Interviewer: The target is the probable endolytic peptidoglycan transglycosylase RlpA from a candidate division NC10 bacterium.

Target sequence: MSLGTGETGLASWYGPDFHGRRTSSGEIYDMYQLTAAHRELPLGTWIMVTNLNTGRSLELRVNDRGPFVPDRILDVSYAAGRLLGMIAPGVVPVRVVVTRLAPGDGPEPAGLSVRYTGQVGSLASEPQARSLEQSLAGSFPDVEVVRRVVGGDAYFRVRVGNFARRPEALALAERLAARGLSVVIMERDR

Starting minibinder: MPEYIAARVPFRKEELEELMEEFGQIFEEIAREKGKRFDYTITVAPFEDDDRFYITLTIYEVE

The two are predicted to dock like this:
Amino acid sequence: MSLGTGETGLASWYGPDFHGRRTSSGEIYDMYQLTAAHRELPLGTWIMVTNLNTGRSLELRVNDRGPFVPDRILDVSYAAGRLLGMIAPGVVPVRVVVTRLAPGDGPEPAGLSVRYTGQVGSLASEPQARSLEQSLAGSFPDVEVVRRVVGGDAYFRVRVGNFARRPEALALAERLAARGLSVVIMERDR
Amino acid sequence: MPEYIAARVPFRKEELEELMEEFGQIFEEIAREKGKRFDYTITVAPFEDDDRFYITLTIYEVE
Repeated sequence: MSLGTGETGLASWYGPDFHGRRTSSGEIYDMYQLTAAHRELPLGTWIMVTNLNTGRSLELRVNDRGPFVPDRILDVSYAAGRLLGMIAPGVVPVRVVVTRLAPGDGPEPAGLSVRYTGQVGSLASEPQARSLEQSLAGSFPDVEVVRRVVGGDAYFRVRVGNFARRPEALALAERLAARGLSVVIMERDR
Repeated sequence: MPEYIAARVPFRKEELEELMEEFGQIFEEIAREKGKRFDYTITVAPFEDDDRFYITLTIYEVE
């Protein structure tokens, strides 16, 4: 299973009685964590799951095996089921797309490593973007302004941090949000 | 601060109220069921090449 590969099928969610049971990865199933079971995807794989009935999407981590019934390709945690809008219907059609491979022996694109950043602004005014950059530079790492052209218009994006791992970027996002900033965690090549 | 969950949910503007309600209910359930002190951050940010937005919800344990 490679990045961007899609699969469509039926998904359901774990009932509350599964909370506290050990998953196939050795983790304890926590109904409030954003996790999923899949028959074949490597444990630790990240997937974007779209509920085709509601259009909602959510990124989940595969930490379990199953379901082992015809036509069901995925079970999601309770919290994931809430956010995807699938608790009441119970079983919904989904699209599953791999967004990151499991850590370790998974294939990697040659010569690339994924880096993450927090984007706190995309401004039409370069002086305003530079002012925001300066206000953050004393407190946060790797603050920069990046110029991008979208639809023929130039925008100046203020980005904070350069992290190899997503959890590090999320920790930064908390610190930025505590200062009242809106932040989007993204791969740096965007 | 230890992260308990982090969710990033793409949405269209008309979905925002419903998603905020779901986030609030999940937070209340976690706070009630885990017997610990939790807090949260919610951010909404536009996606640059899309008419969609992202809600980012982080729930973390308060020490």

How does this design sit?

Designer: The prediction cannot place it reliably. Structures and outcomes here are computed rather than measured, with every effect resting on how a structure prediction model scores the interface.

Interviewer: Take two replacements in the binder's first helix, L to R at position 19 and I to P at 26.

Designer: Neither original residue has a dependable contact. The mutant underperforms in silico and remains unplaced. Proline may disrupt the helix, though the two effects cannot be separated.

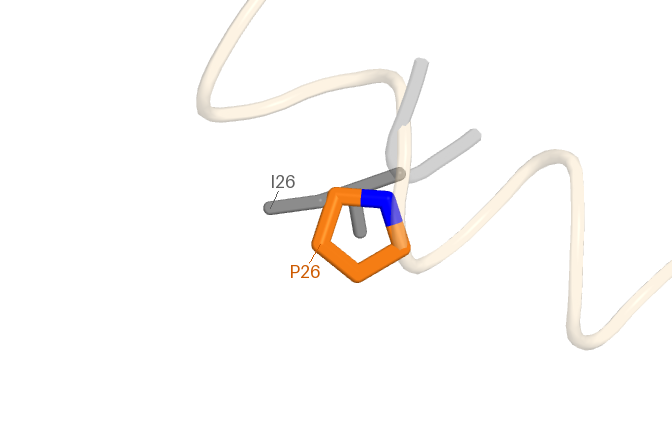
I to P at position 26, with no target residue nearby; close-ups show old side chains gray, new ones orange and target residues blue. These views use one predicted model apiece and draw its polar contacts as dashes; the text goes by what most predictions agree on, which may be fewer bonds.

Interviewer: What about Y to K at 54, in the third strand?

Designer: The tyrosine has no established partner. Lysine is inferior by the score, and without a settled pose, contacts cannot say why.

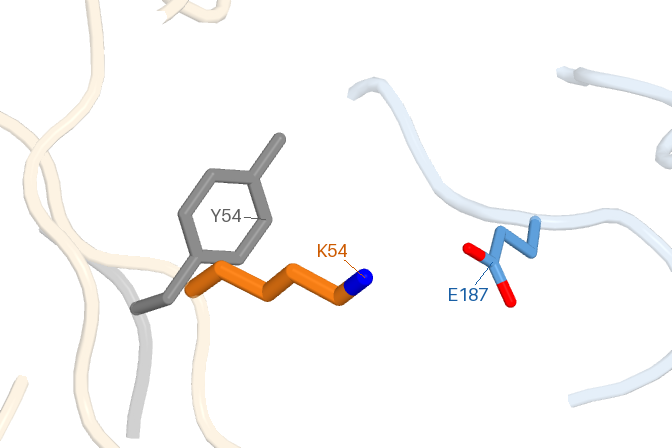
Y to K at position 54, with target E187.

Interviewer: And E to H at helix position 22, with D to G at loop position 49?

Designer: Both acids lack reliable contacts. The mutant comes out behind in the prediction, its placement still uncertain.

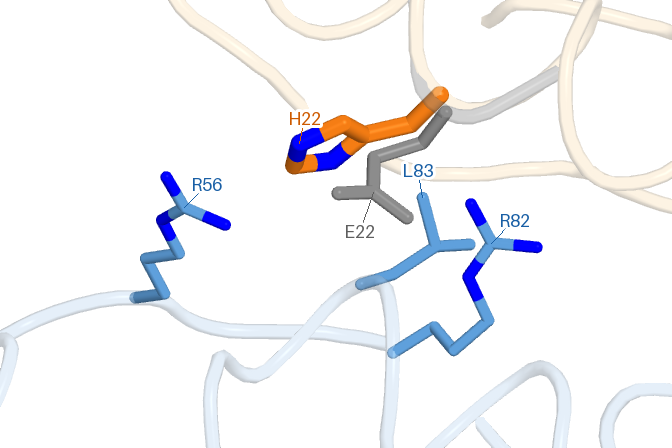
E to H at position 22, with target R56, R82 and L83.

Interviewer: E to D at 33, in the first helix?

Designer: The glutamate has no defined partner, and the score is essentially unchanged. Aspartate rests against target Y32, but the starting sequence remains the working design.

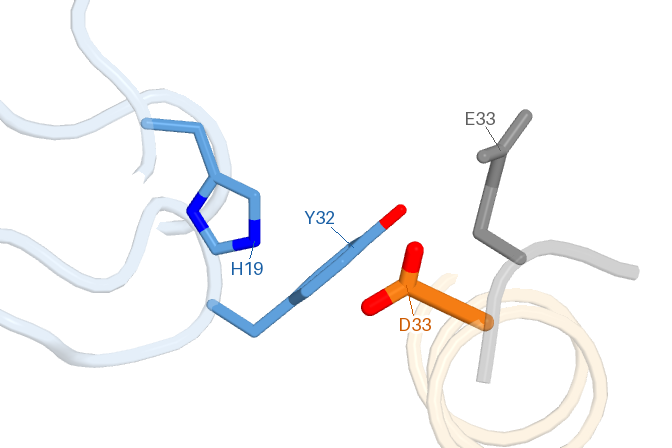
E to D at position 33, with target H19 and Y32.

Interviewer: Y to E at 4, in the first strand?

Designer: This tyrosine also lacks a dependable contact. The replacement is predicted to diminish binding, and no clear pose emerges to explain it.

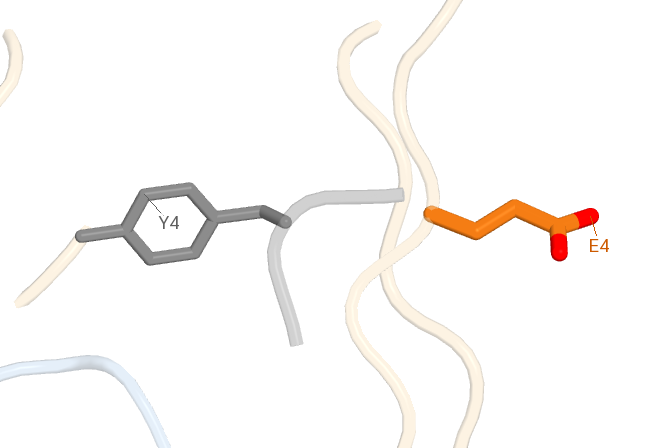
Y to E at position 4, with no target residue nearby.

Interviewer: P to S at 10, in the same strand?

Designer: The proline has no assignable partner. Serine is far superior by the score, and this becomes the working design. Its backbone hydrogen-bonds to that of target S57. Proline lacks an amide hydrogen and suits strands poorly, so removing it probably lets the binder pair with the target's strand.

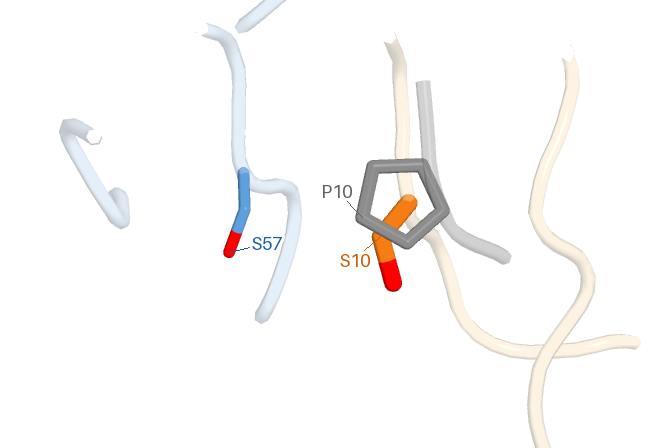
P to S at position 10, with target S57.

Interviewer: K to A at 34, in the first helix?

Designer: The lysine forms a salt bridge with target D30. Alanine underperforms in silico. It holds no lasting contact, the binder shifts, and binder Y4 leaves target Y32. The charge pair likely helps anchor this end of the helix.

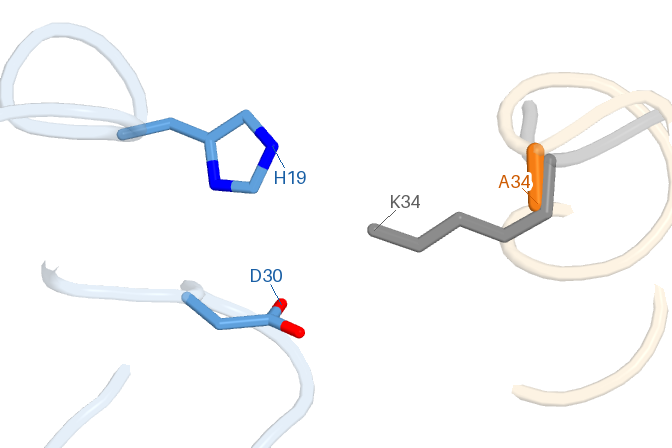
K to A at position 34, with target H19 and D30.

Interviewer: R to G at 8, in the first strand?

Designer: The arginine holds target E59 through both a backbone hydrogen bond and a salt bridge. The mutant comes out behind in the prediction. Glycine only grazes target S57, L58 and E59; it lacks the charge, and its flexibility may loosen the strand pairing.

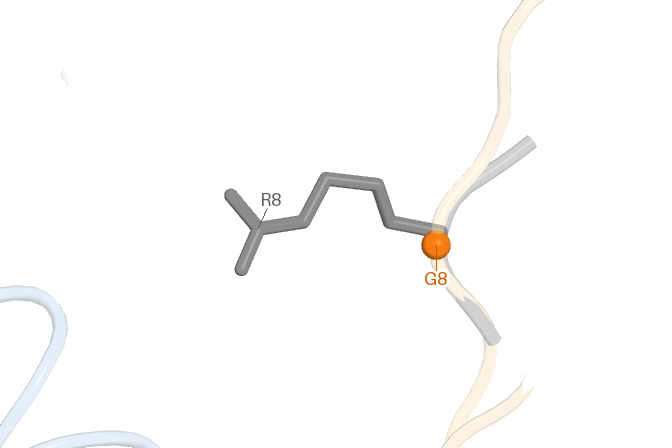
R to G at position 8, with no target residue nearby.

Interviewer: V to M at 9, with I to K at 42 in the second strand?

Designer: The valine just brushes target S57 and L58, while the isoleucine has no regular contact. The pair is predicted to boost binding, and both are kept. Methionine nestles against target L58 and L83, while lysine stays off the interface. Binder I5 and E22 gain contact with target Q33 and R82 respectively, though binder L19 leaves target L83. Methionine's longer hydrophobic reach is a plausible cause, but it is not tested alone.

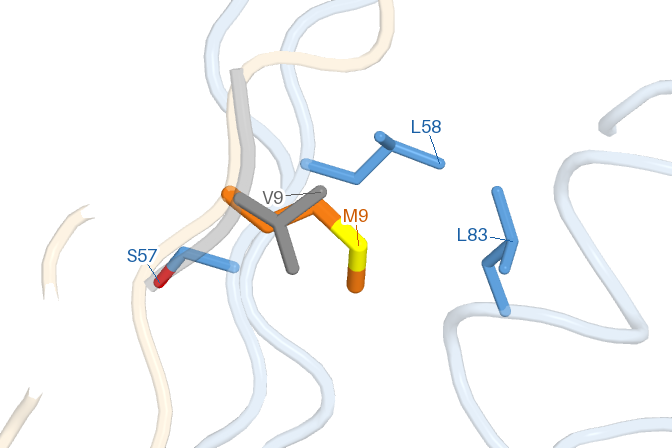
V to M at position 9, with target S57, L58 and L83.

Interviewer: F to Y at 23, in the first helix?

Designer: The phenylalanine skims target L83. Tyrosine is far inferior by the score. It presses more fully on that leucine and binder L19 meets target R56, but binder I5 loses target Q33. The hydroxyl may be poorly tolerated in these nonpolar surroundings.

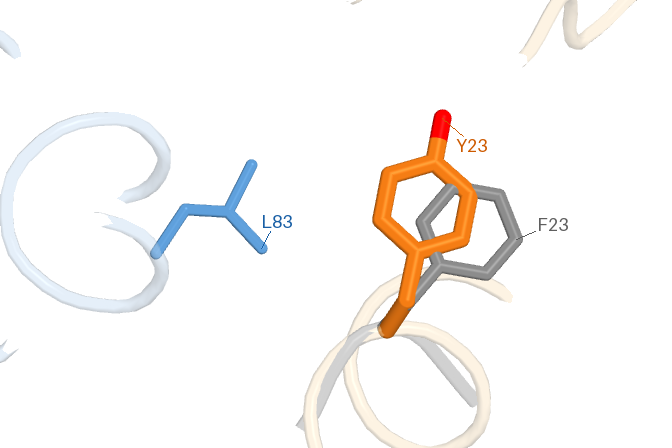
F to Y at position 23, with target L83.

Interviewer: E to K at 22, with E to T at 33?

Designer: Binder E22 lies against target R82 in a salt bridge, while binder E33 hydrogen-bonds to target H19 and touches target Y32. The mutant underperforms in silico. Lysine hardly reaches the arginine, and threonine keeps only the tyrosine contact. Reversing the charge beside an arginine probably hurts, as may losing the hydrogen bond.

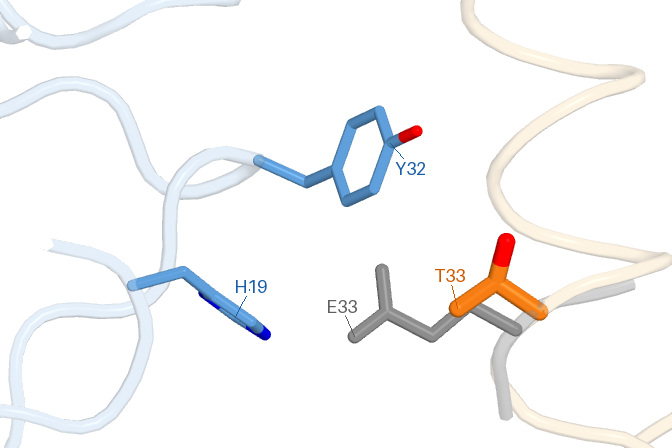
E to T at position 33, with target H19 and Y32.

Interviewer: Y to F at 4, with E to D at 33?

Designer: Binder Y4 hydrogen-bonds to target D30, leans on target Y32 and makes a backbone hydrogen bond to target Q33. Binder E33 again meets target H19 and Y32. This mutant comes out ahead in the prediction and becomes the working design. Phenylalanine keeps the Y32 and Q33 contacts, suggesting the hydroxyl is dispensable. Aspartate stays on target Y32, but loses the histidine bond and approaches the like-charged target D30. The contacts don't explain the gain.

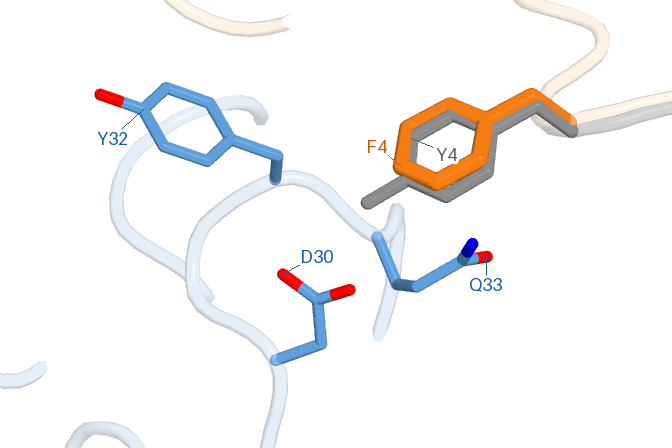
Y to F at position 4, with target D30, Y32 and Q33.

Interviewer: I to L at helix position 30, with D to S at 49?

Designer: The isoleucine sits against target Y32, and the aspartate has no steady partner. The pair is inferior by the score. Serine makes no contact and leucine keeps the tyrosine, but binder F4 trades target Y32 for Q33. New contacts from binder I26 to target A79 and binder E29 to target Y78 apparently fail to compensate.

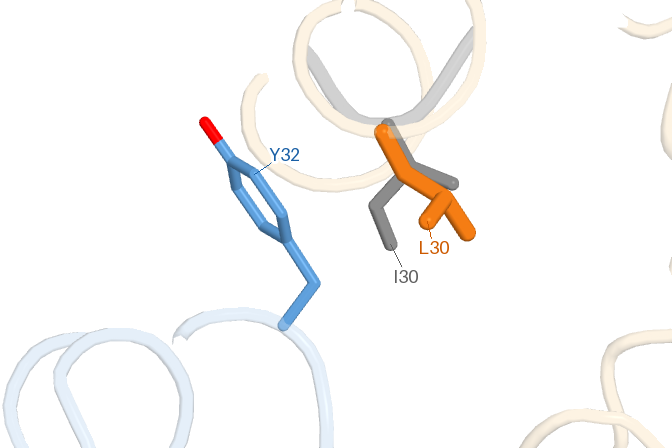
I to L at position 30, with target Y32.

Interviewer: I to L at 26, with P to D at loop position 46?

Designer: The isoleucine touches target R82 and L83, while the proline lacks a partner. The prediction comes out about level, so neither is kept. Leucine contacts target Y32, A79 and L83, and aspartate reaches target I185 and R190. Other contacts appear too, but binder Q25 loses its hydrogen bond to target R82. More contacts need not mean a better score.

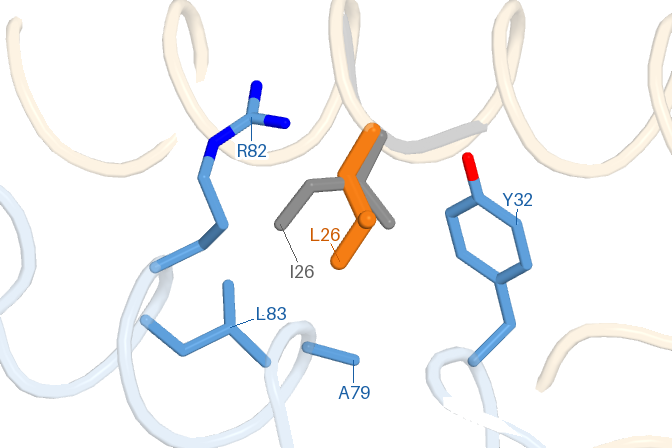
I to L at position 26, with target Y32, A79, R82 and L83.

Interviewer: I to E at 5, in the first strand?

Designer: The isoleucine lies against target Q33 and L34. Glutamate is predicted to diminish binding sharply. It finds no stable partner and the pose shifts, with binder F4 losing its bond to target Q33 and binder E22 slipping against target R82. A charge seems ill-suited to this hydrophobic anchor.

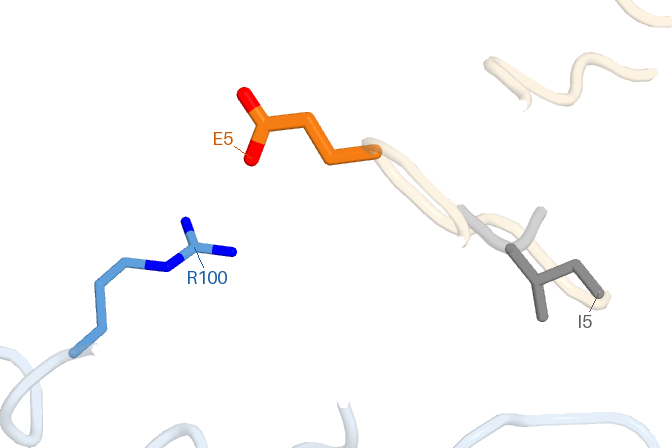
I to E at position 5, with target R100.

Interviewer: I to L at 30 by itself?

Designer: The isoleucine rests on target Y32. Leucine underperforms in silico by a wide margin. It still touches that ring, and the contacts with target A79 and Y78 reappear, but binder F4 again loses target Y32. Leucine's different branching probably upsets the fit around the ring.

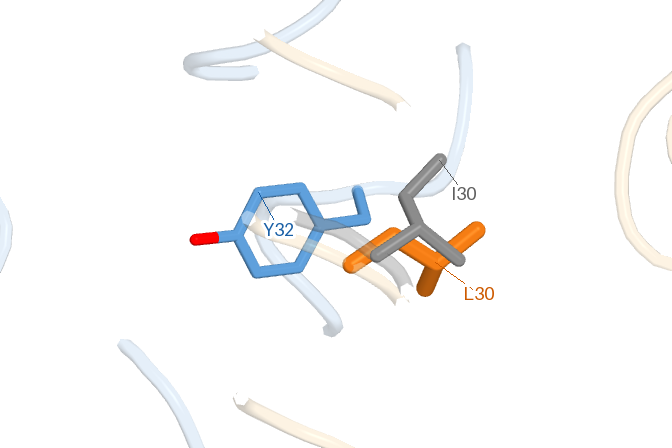
I to L at position 30, with target Y32.

Interviewer: P to D at 46, with D to S at 49?

Designer: Neither loop residue engages the target steadily. The score barely moves, and neither replacement is kept. Both new residues stay clear, so the earlier contact with target R190 looks unreliable.

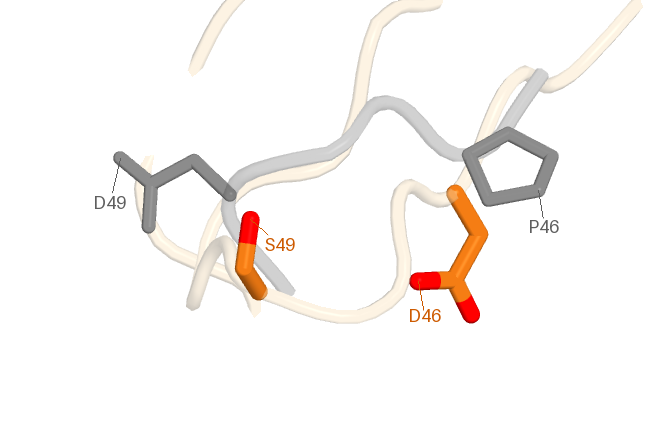
P to D at position 46 and D to S at 49, with no target residue nearby.

Interviewer: Q to E at helix position 25, with I to L at 30?

Designer: The glutamine hydrogen-bonds to target R82, and the isoleucine touches target Y32. The mutant comes out far behind in the prediction. Glutamate forms a salt bridge with the arginine, although binder E22 no longer nestles against it. Leucine keeps target Y32, which binder F4 loses once more. Since leucine alone causes a large drop, the glutamate need not be at fault.

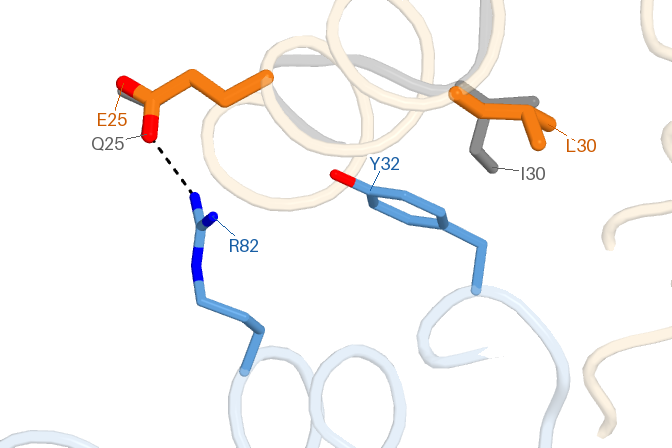
Q to E at position 25 and I to L at 30, with target Y32 and R82.

Interviewer: Which design is best overall?

Designer: The one carrying F4, M9, S10, D33 and K42. It is far superior to the start by the score, with a confidently predicted interface.

Final sequence: MPEFIAARMSFRKEELEELMEEFGQIFEEIARDKGKRFDYTKTVAPFEDDDRFYITLTIYEVE

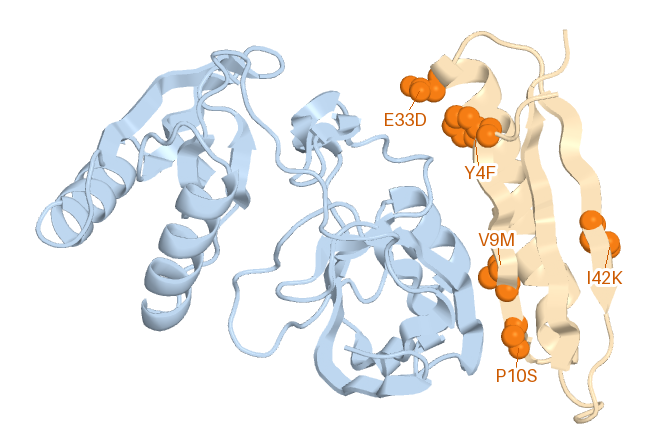
The final complex, target pale blue and binder pale orange, with side chains that differ from the start as orange spheres.

Interviewer: What does this target want from a binder?

Designer: The predictions favor a strand paired with the target's, binder R8 bonding to target E59 and binder S10 to target S57. They favor hydrophobic side chains alongside: binder I5 on target L34, binder M9 and I26 on target L83, and binder F4 and I30 around target Y32.

Charges complete the modelled interface. Binder E15 and E18 meet target R56, binder E22 and E29 meet target R82, and binder K34 meets target D30.

On the binder, the predictions argue against proline at 10, glycine at 8, glutamate at 5 and alanine at 34. Even conservative replacements, tyrosine at 23 or leucine at 30, carry a large predicted cost.